# Mutating a minibinder against a RimI-like acetylase

The target, a ribosomal protein S18 acetylase RimI-like enzyme from Microbulbifer: MIRAVCGDDWDVLEQLWLKVVCDAHPSVPRSYWEGQSDYFRESCLQGKTAWVYQDSESREITGFVALGGDDQLATLFVAPWARDRGAGSALMAHAKQGRALLWVVVLEENLLARYFCQKHHFVEVDREACGETGQNRLLMEFRCE

The starting binder, 70 residues long: GLTYEEAKKEISKLPHKSEDAFYFHVFAAKQVVKAGYTLEKAKEEYEKVKGRNEEEAKFLRRVIKIYEEN

Computed backbone of the complex, before any changes:
């Protein structure tokens, strides 16, 4: 089930996020993402709307979505062991509710995220070099038509 | 349409290298071209700001790129 994030979730979510981003970005050192942990937690709290995907029986949190201002899909991730269970699609459908536009930034090497966004009707509209990670970052956009 | 001066004002408000800045640069570059900001003016202004204002220079290179891809 999808529910709003609560304060007790953050330690679990931060550890899950760190594992997911590291696995998805093999060319970026783990220390880079560890340096982003405070930013991740703060960005999810500062005026953003965020939800978790939680299994009804086990109560395990296996997914997360946060929306930023100006129609940003700020973060969406799913635990690797839960990816075939529809959590990602449910979180994306939840994020799209009532919006004509969503945009997201993904790193070029994150093939899983790029495929997931394409599957959900995002298209790449631009890219630019990201000196901090040594690769391009892509701007992807969903428009409800 | 968005004028170059309107775009410059909004760019100055955004955190450097942020995802919000990236999104706005892409949107605004298309809008200033649509509003008639010329390639010649973009090149001239780029020479003035390169090495002095990284965010404005990056934006202007994006404007120039739109013309070069058409």
């Amino acid at each position: 089930m999808i529910r709003a994030v609560c304060g007790d979730d953050w330690d679990v979510l931060e550890q899950l996020w760190l594992k997911v981003v590291c696995d998805a970005h093999p060319s970026v050192p783990r220390s880079y993402w560890e340096g982003q942990s405070d930013y991740f937690r703060e960005s999810c709290l500062q005026g953003k709307t965020a939800w978790v995907y939680q299994d009804s029986e086990s109560r395990e949190i296996t997914g997360f979505v946060a929306l930023g201002g100006d129609d940003q899909l700020a973060t969406l991730f799913v635990a690797p062991w839960a990816r075939d269970r529809g959590a990602g699609s449910a979180l994306m459908a939840h994020a799209k509710q009532g919006r004509a536009l969503l945009w997201v930034v993904v790193l070029e090497e994150n093939l899983l995220a790029r495929y997931f966004c394409q599957k959900h009707h995002f298209v790449e509209v631009d890219r630019e070099a990201c000196g901090e990670t040594g690769q391009n970052r892509l701007l992807m956009e969903f428009r409800c038509e | 349409g968005l004028t170059y001066e309107e775009a410059k004002k909004e760019i100055s408000k955004l955190p450097h290298k942020s995802e919000d800045a990236f999104y706005f640069h892409v949107f605004a570059a298309k809008q200033v071209v649509k509003a008639g900001y010329t390639l010649e003016k973009a090149k001239e202004e780029y020479e003035k700001v390169k090495g002095r204002n990284e965010e404005e220079a990056k934006f202007l290179r994006r404007v120039i790129k739109i013309y070069e891809e058409n």

The site lay mostly on target strands, with hydrophobic W103, V105 and L139 among polar Q72, D126, E128 and R137. Binder helix 2 met it through E19, F22, Y23 and V26, joined by K17 in the preceding loop and R62 in helix 4.

All structures and effects here came from computation and interface scoring, not from experiments. Each variant was built on and compared with the reference, the best design up to that point.

## V26→L and Y37→F

Predicted affinity fell with V26→L and Y37→F. Binder V26 had rested against target D126 and L139, whereas leucine kept L139 and traded D126 for V125. Loop position 37 made no lasting contact either way. The longer leucine may have fitted less well, but neither mutation was tested alone.

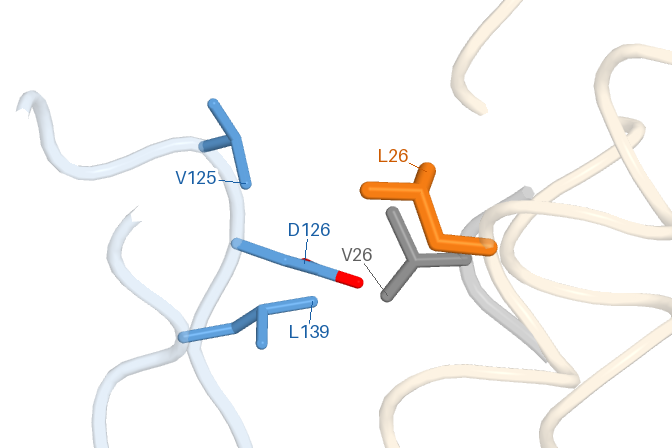
V26→L near target V125, D126 and L139, with the old side chain gray, the new one orange and target residues blue. Throughout, dashed lines are the polar contacts of just the one model drawn; the text follows the consensus of the predictions, so the two can differ.

## S18→A and K30→F

Together, S18→A and K30→F were predicted to be strongly deleterious, and the binder could not be placed reliably. Its loop residue S18 had only grazed target R137, and K30 in helix 2 had no steady partner, so the old contacts did not explain the result.

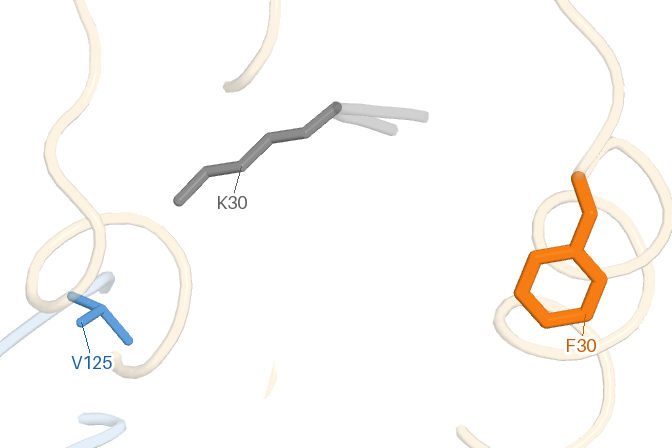
K30→F near target V125, with the variant laid onto the earlier pose.

## E19→L

E19→L was inferior by the score. The binder's glutamate had hydrogen-bonded to target Q72 while lying against W103 and V105. Leucine touched V105 and R137, but its side chain cannot hydrogen-bond, which probably counted against it.

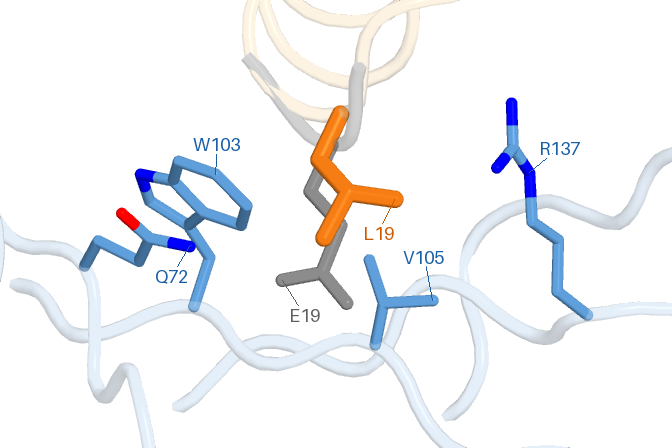
E19→L with target Q72, W103, V105 and R137.

## K17→M and E19→Y

The pair K17→M and E19→Y lowered predicted affinity. Binder M17 kept the backbone hydrogen bond to target R137. Y19 lay against W103, V105 and R137 but lost the bond to Q72, a plausible cause, although methionine may have contributed.

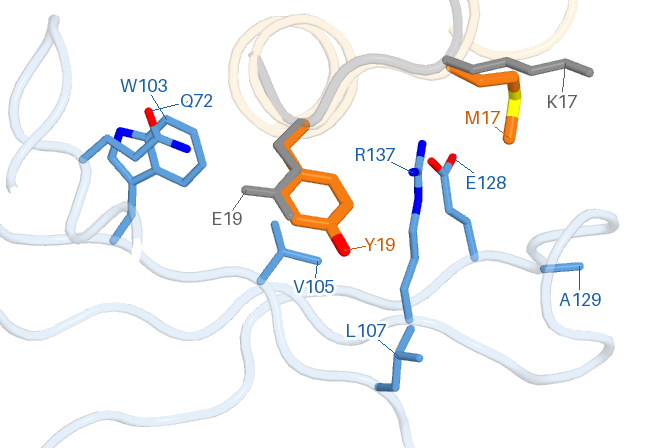
E19→Y and K17→M, with target residues including Q72, W103, V105 and R137.

## D20→R

D20→R was predicted to be beneficial and became the reference. The aspartate in binder helix 2 had merely brushed target Q72 and W103. Arginine formed a salt bridge with D70 in a target loop and leaned on W103. The gain could have come from these contacts or from removing a negative charge near D70.

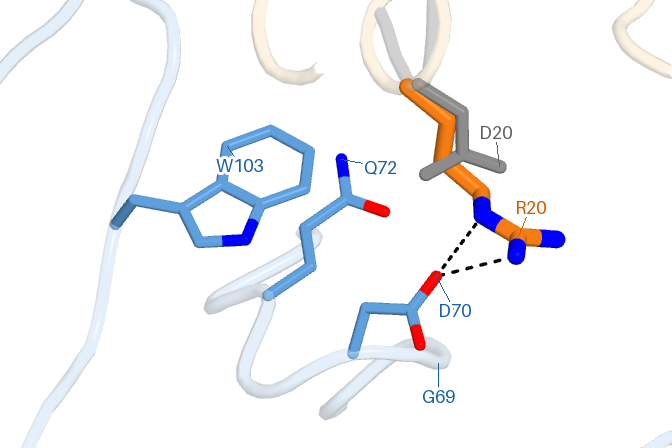
D20→R with target G69, D70, Q72 and W103.

## R20→H and Y23→L

Combining R20→H with Y23→L gave a far inferior score and no trustworthy binding arrangement. The binder gave up both the arginine that paired with target D70 and the aromatic ring that covered W103 and L139. This variant could not separate the two losses.

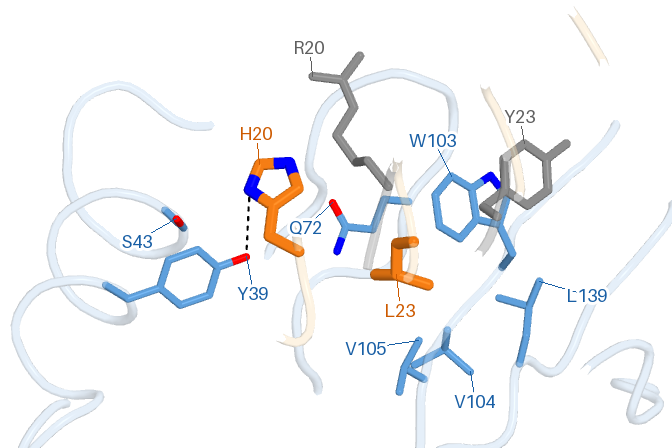
R20→H and Y23→L, with target residues including Q72, W103, V105 and L139.

## F22→H and R62→E

F22→H with R62→E was predicted to be severely deleterious, leaving the binder's position uncertain. F22 had nestled among target V105, D126, R127, E128, R137, L138 and L139, and R62 had formed salt bridges with D126 and E128. A smaller, polar ring and an acid facing acids could each have done harm.

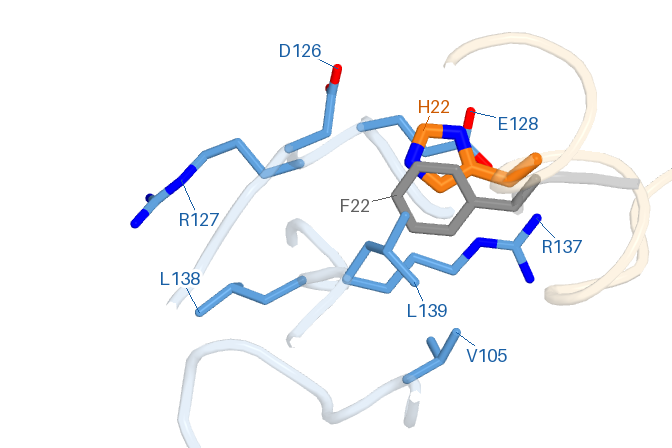
F22→H laid onto the earlier pose, with target residues including V105, D126, R137 and L139.

## F22→Y

With F22→Y, predicted affinity dropped. The added hydroxyl hydrogen-bonded to target D126, but the ring lost touch with R127 and L138, and binder K17 lost its backbone bond to R137. Accommodating the hydroxyl apparently cost more than it returned in this background.

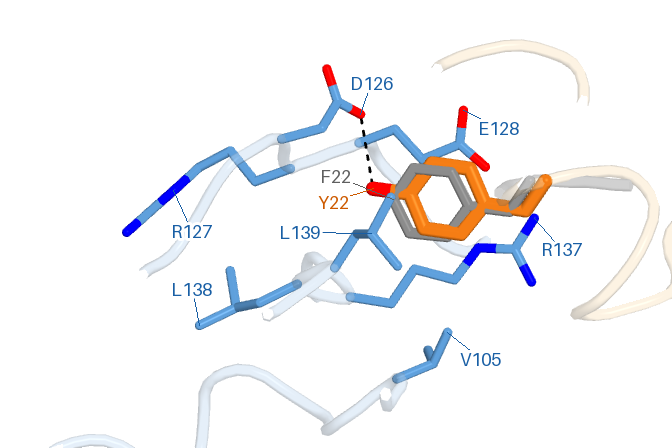
F22→Y with target residues including V105, D126, R127, R137 and L138.

## K17→E and R62→Y

The variant carrying K17→E and R62→Y scored as inferior. Binder E17 retained the backbone bond to target R137. Y62 lay against D126 and hydrogen-bonded to the V125 backbone, replacing the salt bridges to D126 and E128. Binder K65 picked up D126, but perhaps could not make up for the missing charge.

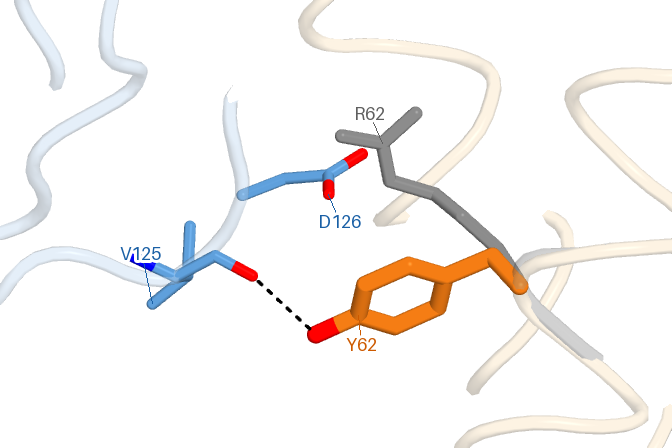
R62→Y with target V125 and D126, the old binder laid onto the new pose.

## K17→N and R62→K

Predicted affinity rose with K17→N and R62→K, and both were carried into the reference alongside R20. Binder N17 kept the backbone bond to target R137 and added another hydrogen bond to it. K62 preserved the salt bridges to D126 and E128. Elsewhere in helix 4, K65 gained a bridge to D126 while K58 lost one to E128. Neither mutation could be credited individually.

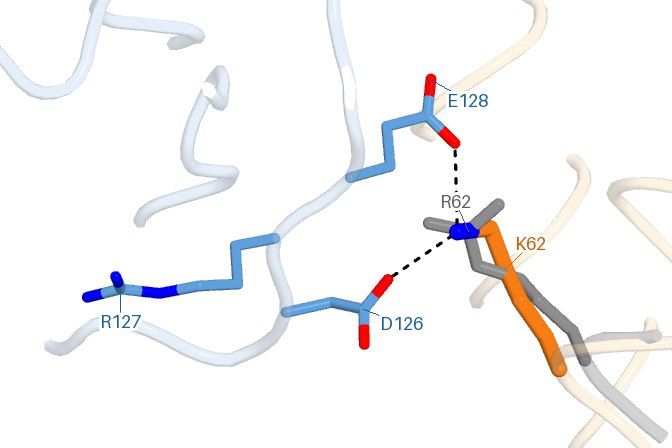
R62→K with target D126, R127 and E128.

## Y23→L

On its own, Y23→L was predicted to be highly deleterious. The binder shifted, and leucine met target Y39, W103 and V105 where tyrosine had covered W103 and L139. Binder V26 and K30 moved against W103, and F27 against D70, but E19 lost Q72 and V105, and R20 lost its salt bridge. The broad ring seemed to hold helix 2 in register, and its loss may have sufficed to spoil the earlier pairing with R20→H.

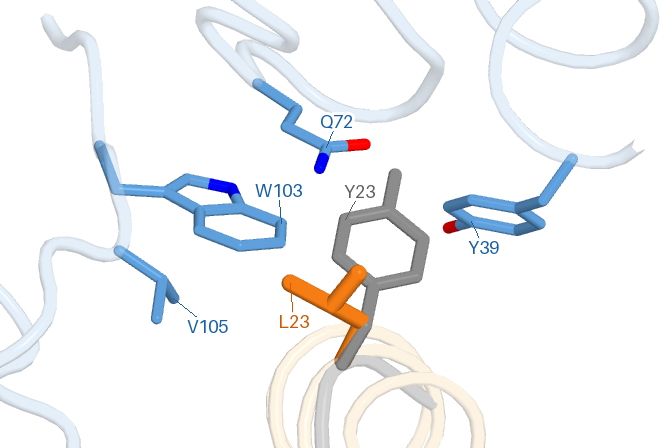
Y23→L with target Y39, Q72, W103 and V105, the old binder laid onto the new pose.

## R20→Y

R20→Y was predicted to be neutral, so the reference kept arginine. The binder's tyrosine replaced the salt bridge to target D70 with a hydrogen bond and lay against both D70 and W103. A positive charge thus appeared optional here.

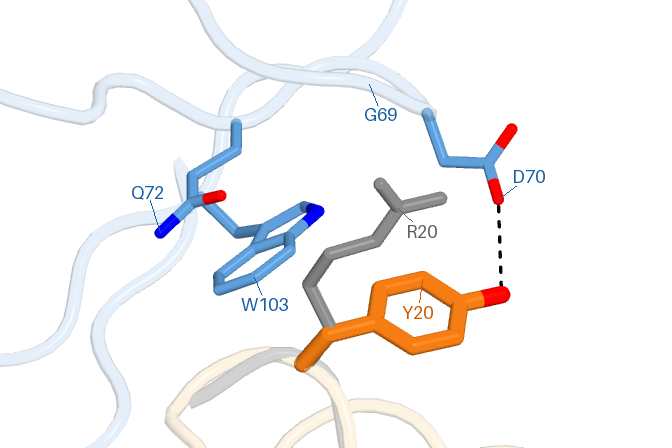
R20→Y with target G69, D70, Q72 and W103.

## Y23→F and K65→A

Y23→F plus K65→A reduced predicted affinity. Binder F23 still covered target W103 and L139 and also reached L101, whereas A65 lost the salt bridge to D126. That bridge was the more visible loss, though the missing hydroxyl may also have mattered.

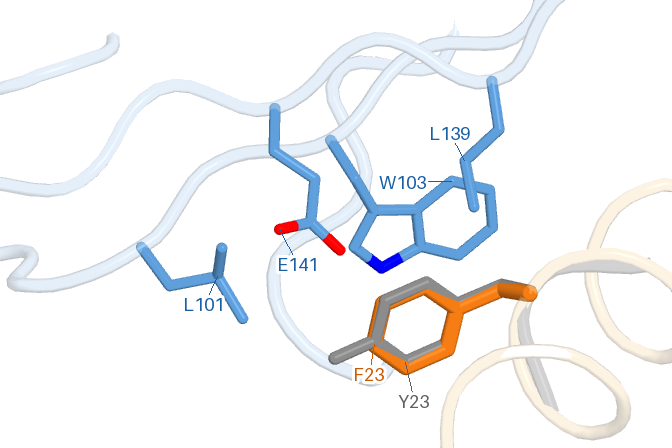
Y23→F with target L101, W103, L139 and E141.

## S18→M

By the score, S18→M was inferior. The binder's serine had only skimmed target R137, while methionine reached Y39. The contacts offered no clear reason for the decline.

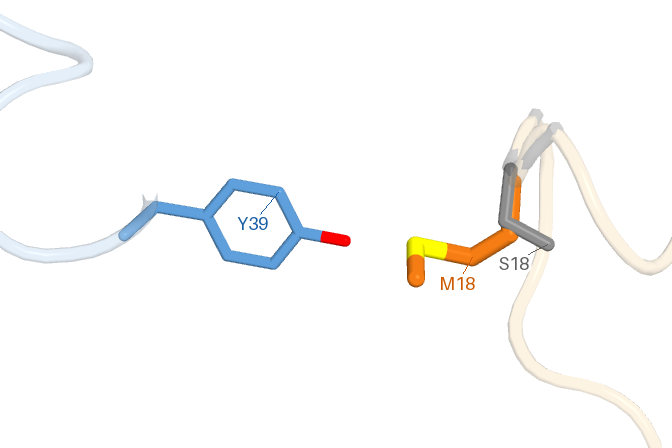
S18→M with target Y39.

## F22→Y in the N17, R20, K62 background

This time F22→Y left predicted affinity about level, and it was not adopted. Tyrosine again bonded to target D126 and lost R127 and L138, and binder position 17 again lost its backbone bond to R137. However, binder Y23 gained a hydrogen bond to E141, K65 gained one to the R127 backbone, and K58 no longer sat close to the like charge of R137. These changes may have offset the cost.

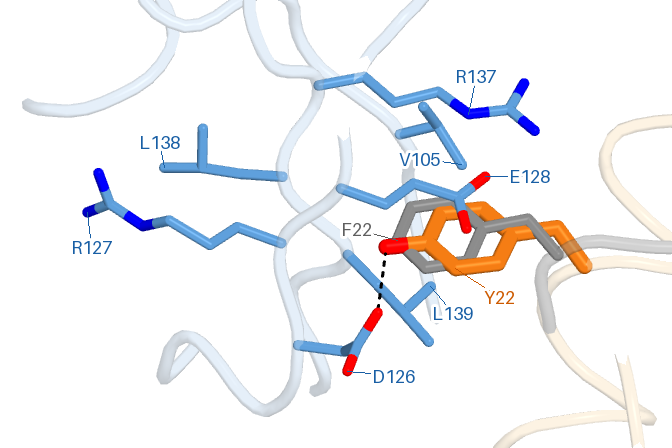
F22→Y with target residues including V105, D126, R127, R137 and L138.

## R20→T

R20→T also came out neutral in the prediction, and arginine stayed. The binder's threonine made only glancing contact with target Q72 and W103 and had no bridge to D70. This suggested that the earlier gain owed more to removing aspartate than to arginine's own contacts.

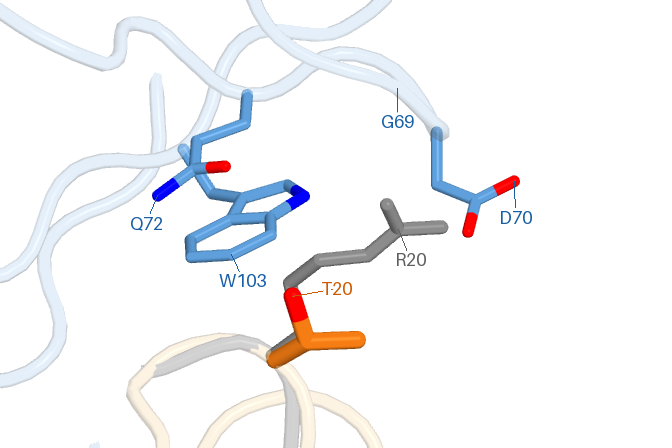
R20→T with target G69, D70, Q72 and W103.

## E19→N

Predicted affinity was essentially unchanged by E19→N, which was not carried forward. The binder's asparagine stayed against target V105 and hydrogen-bonded to R137 in place of Q72. Unlike leucine and tyrosine, it had found another polar partner, which may explain why it was tolerated.

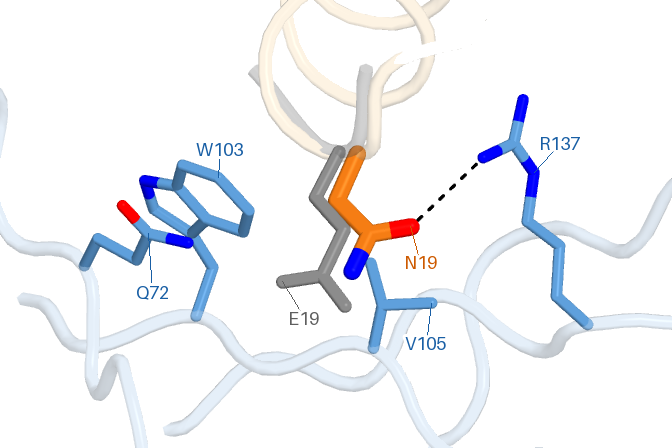
E19→N with target Q72, W103, V105 and R137.

## The final design and what the target wants

The best design carried K17→N, D20→R and R62→K: GLTYEEAKKEISKLPHNSERAFYFHVFAAKQVVKAGYTLEKAKEEYEKVKGRNEEEAKFLRKVIKIYEEN

It was far superior to the start by the score, and its interface was predicted with confidence.

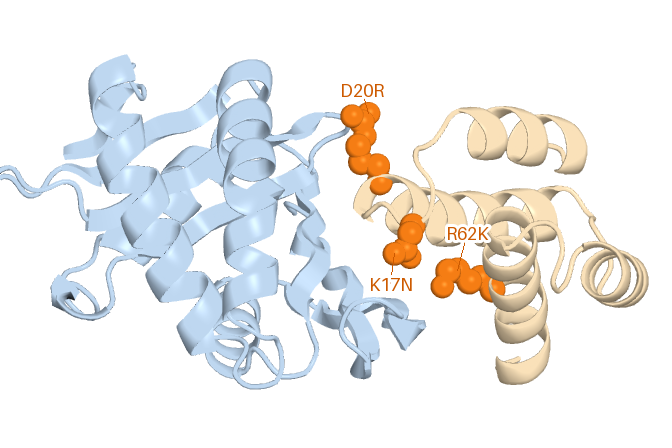
The final complex, with the target pale blue, the binder pale orange and the mutated side chains as orange spheres.

The predictions favored an aromatic core on binder helix 2, with F22 among target V105, L139 and the polar residues around them, and Y23 across W103 and L139. Tyrosine at 22 was neutral at best, and leucine at 23 was very costly. V26 completed this patch, and its one replacement, in a double mutant, brought no gain.

Around that core, they favored a polar side chain at binder position 19 that bonded to target Q72 or R137, and a backbone bond from position 17 to R137, supplemented by asparagine in the best design. Position 20, near D70, accepted arginine, tyrosine or threonine, while aspartate looked worth avoiding. Methionine at 18 was disfavored. On helix 4, the predictions favored positive charges at 62 and 65 facing target D126 and E128. Every variant that removed one fared worse, though always alongside another mutation.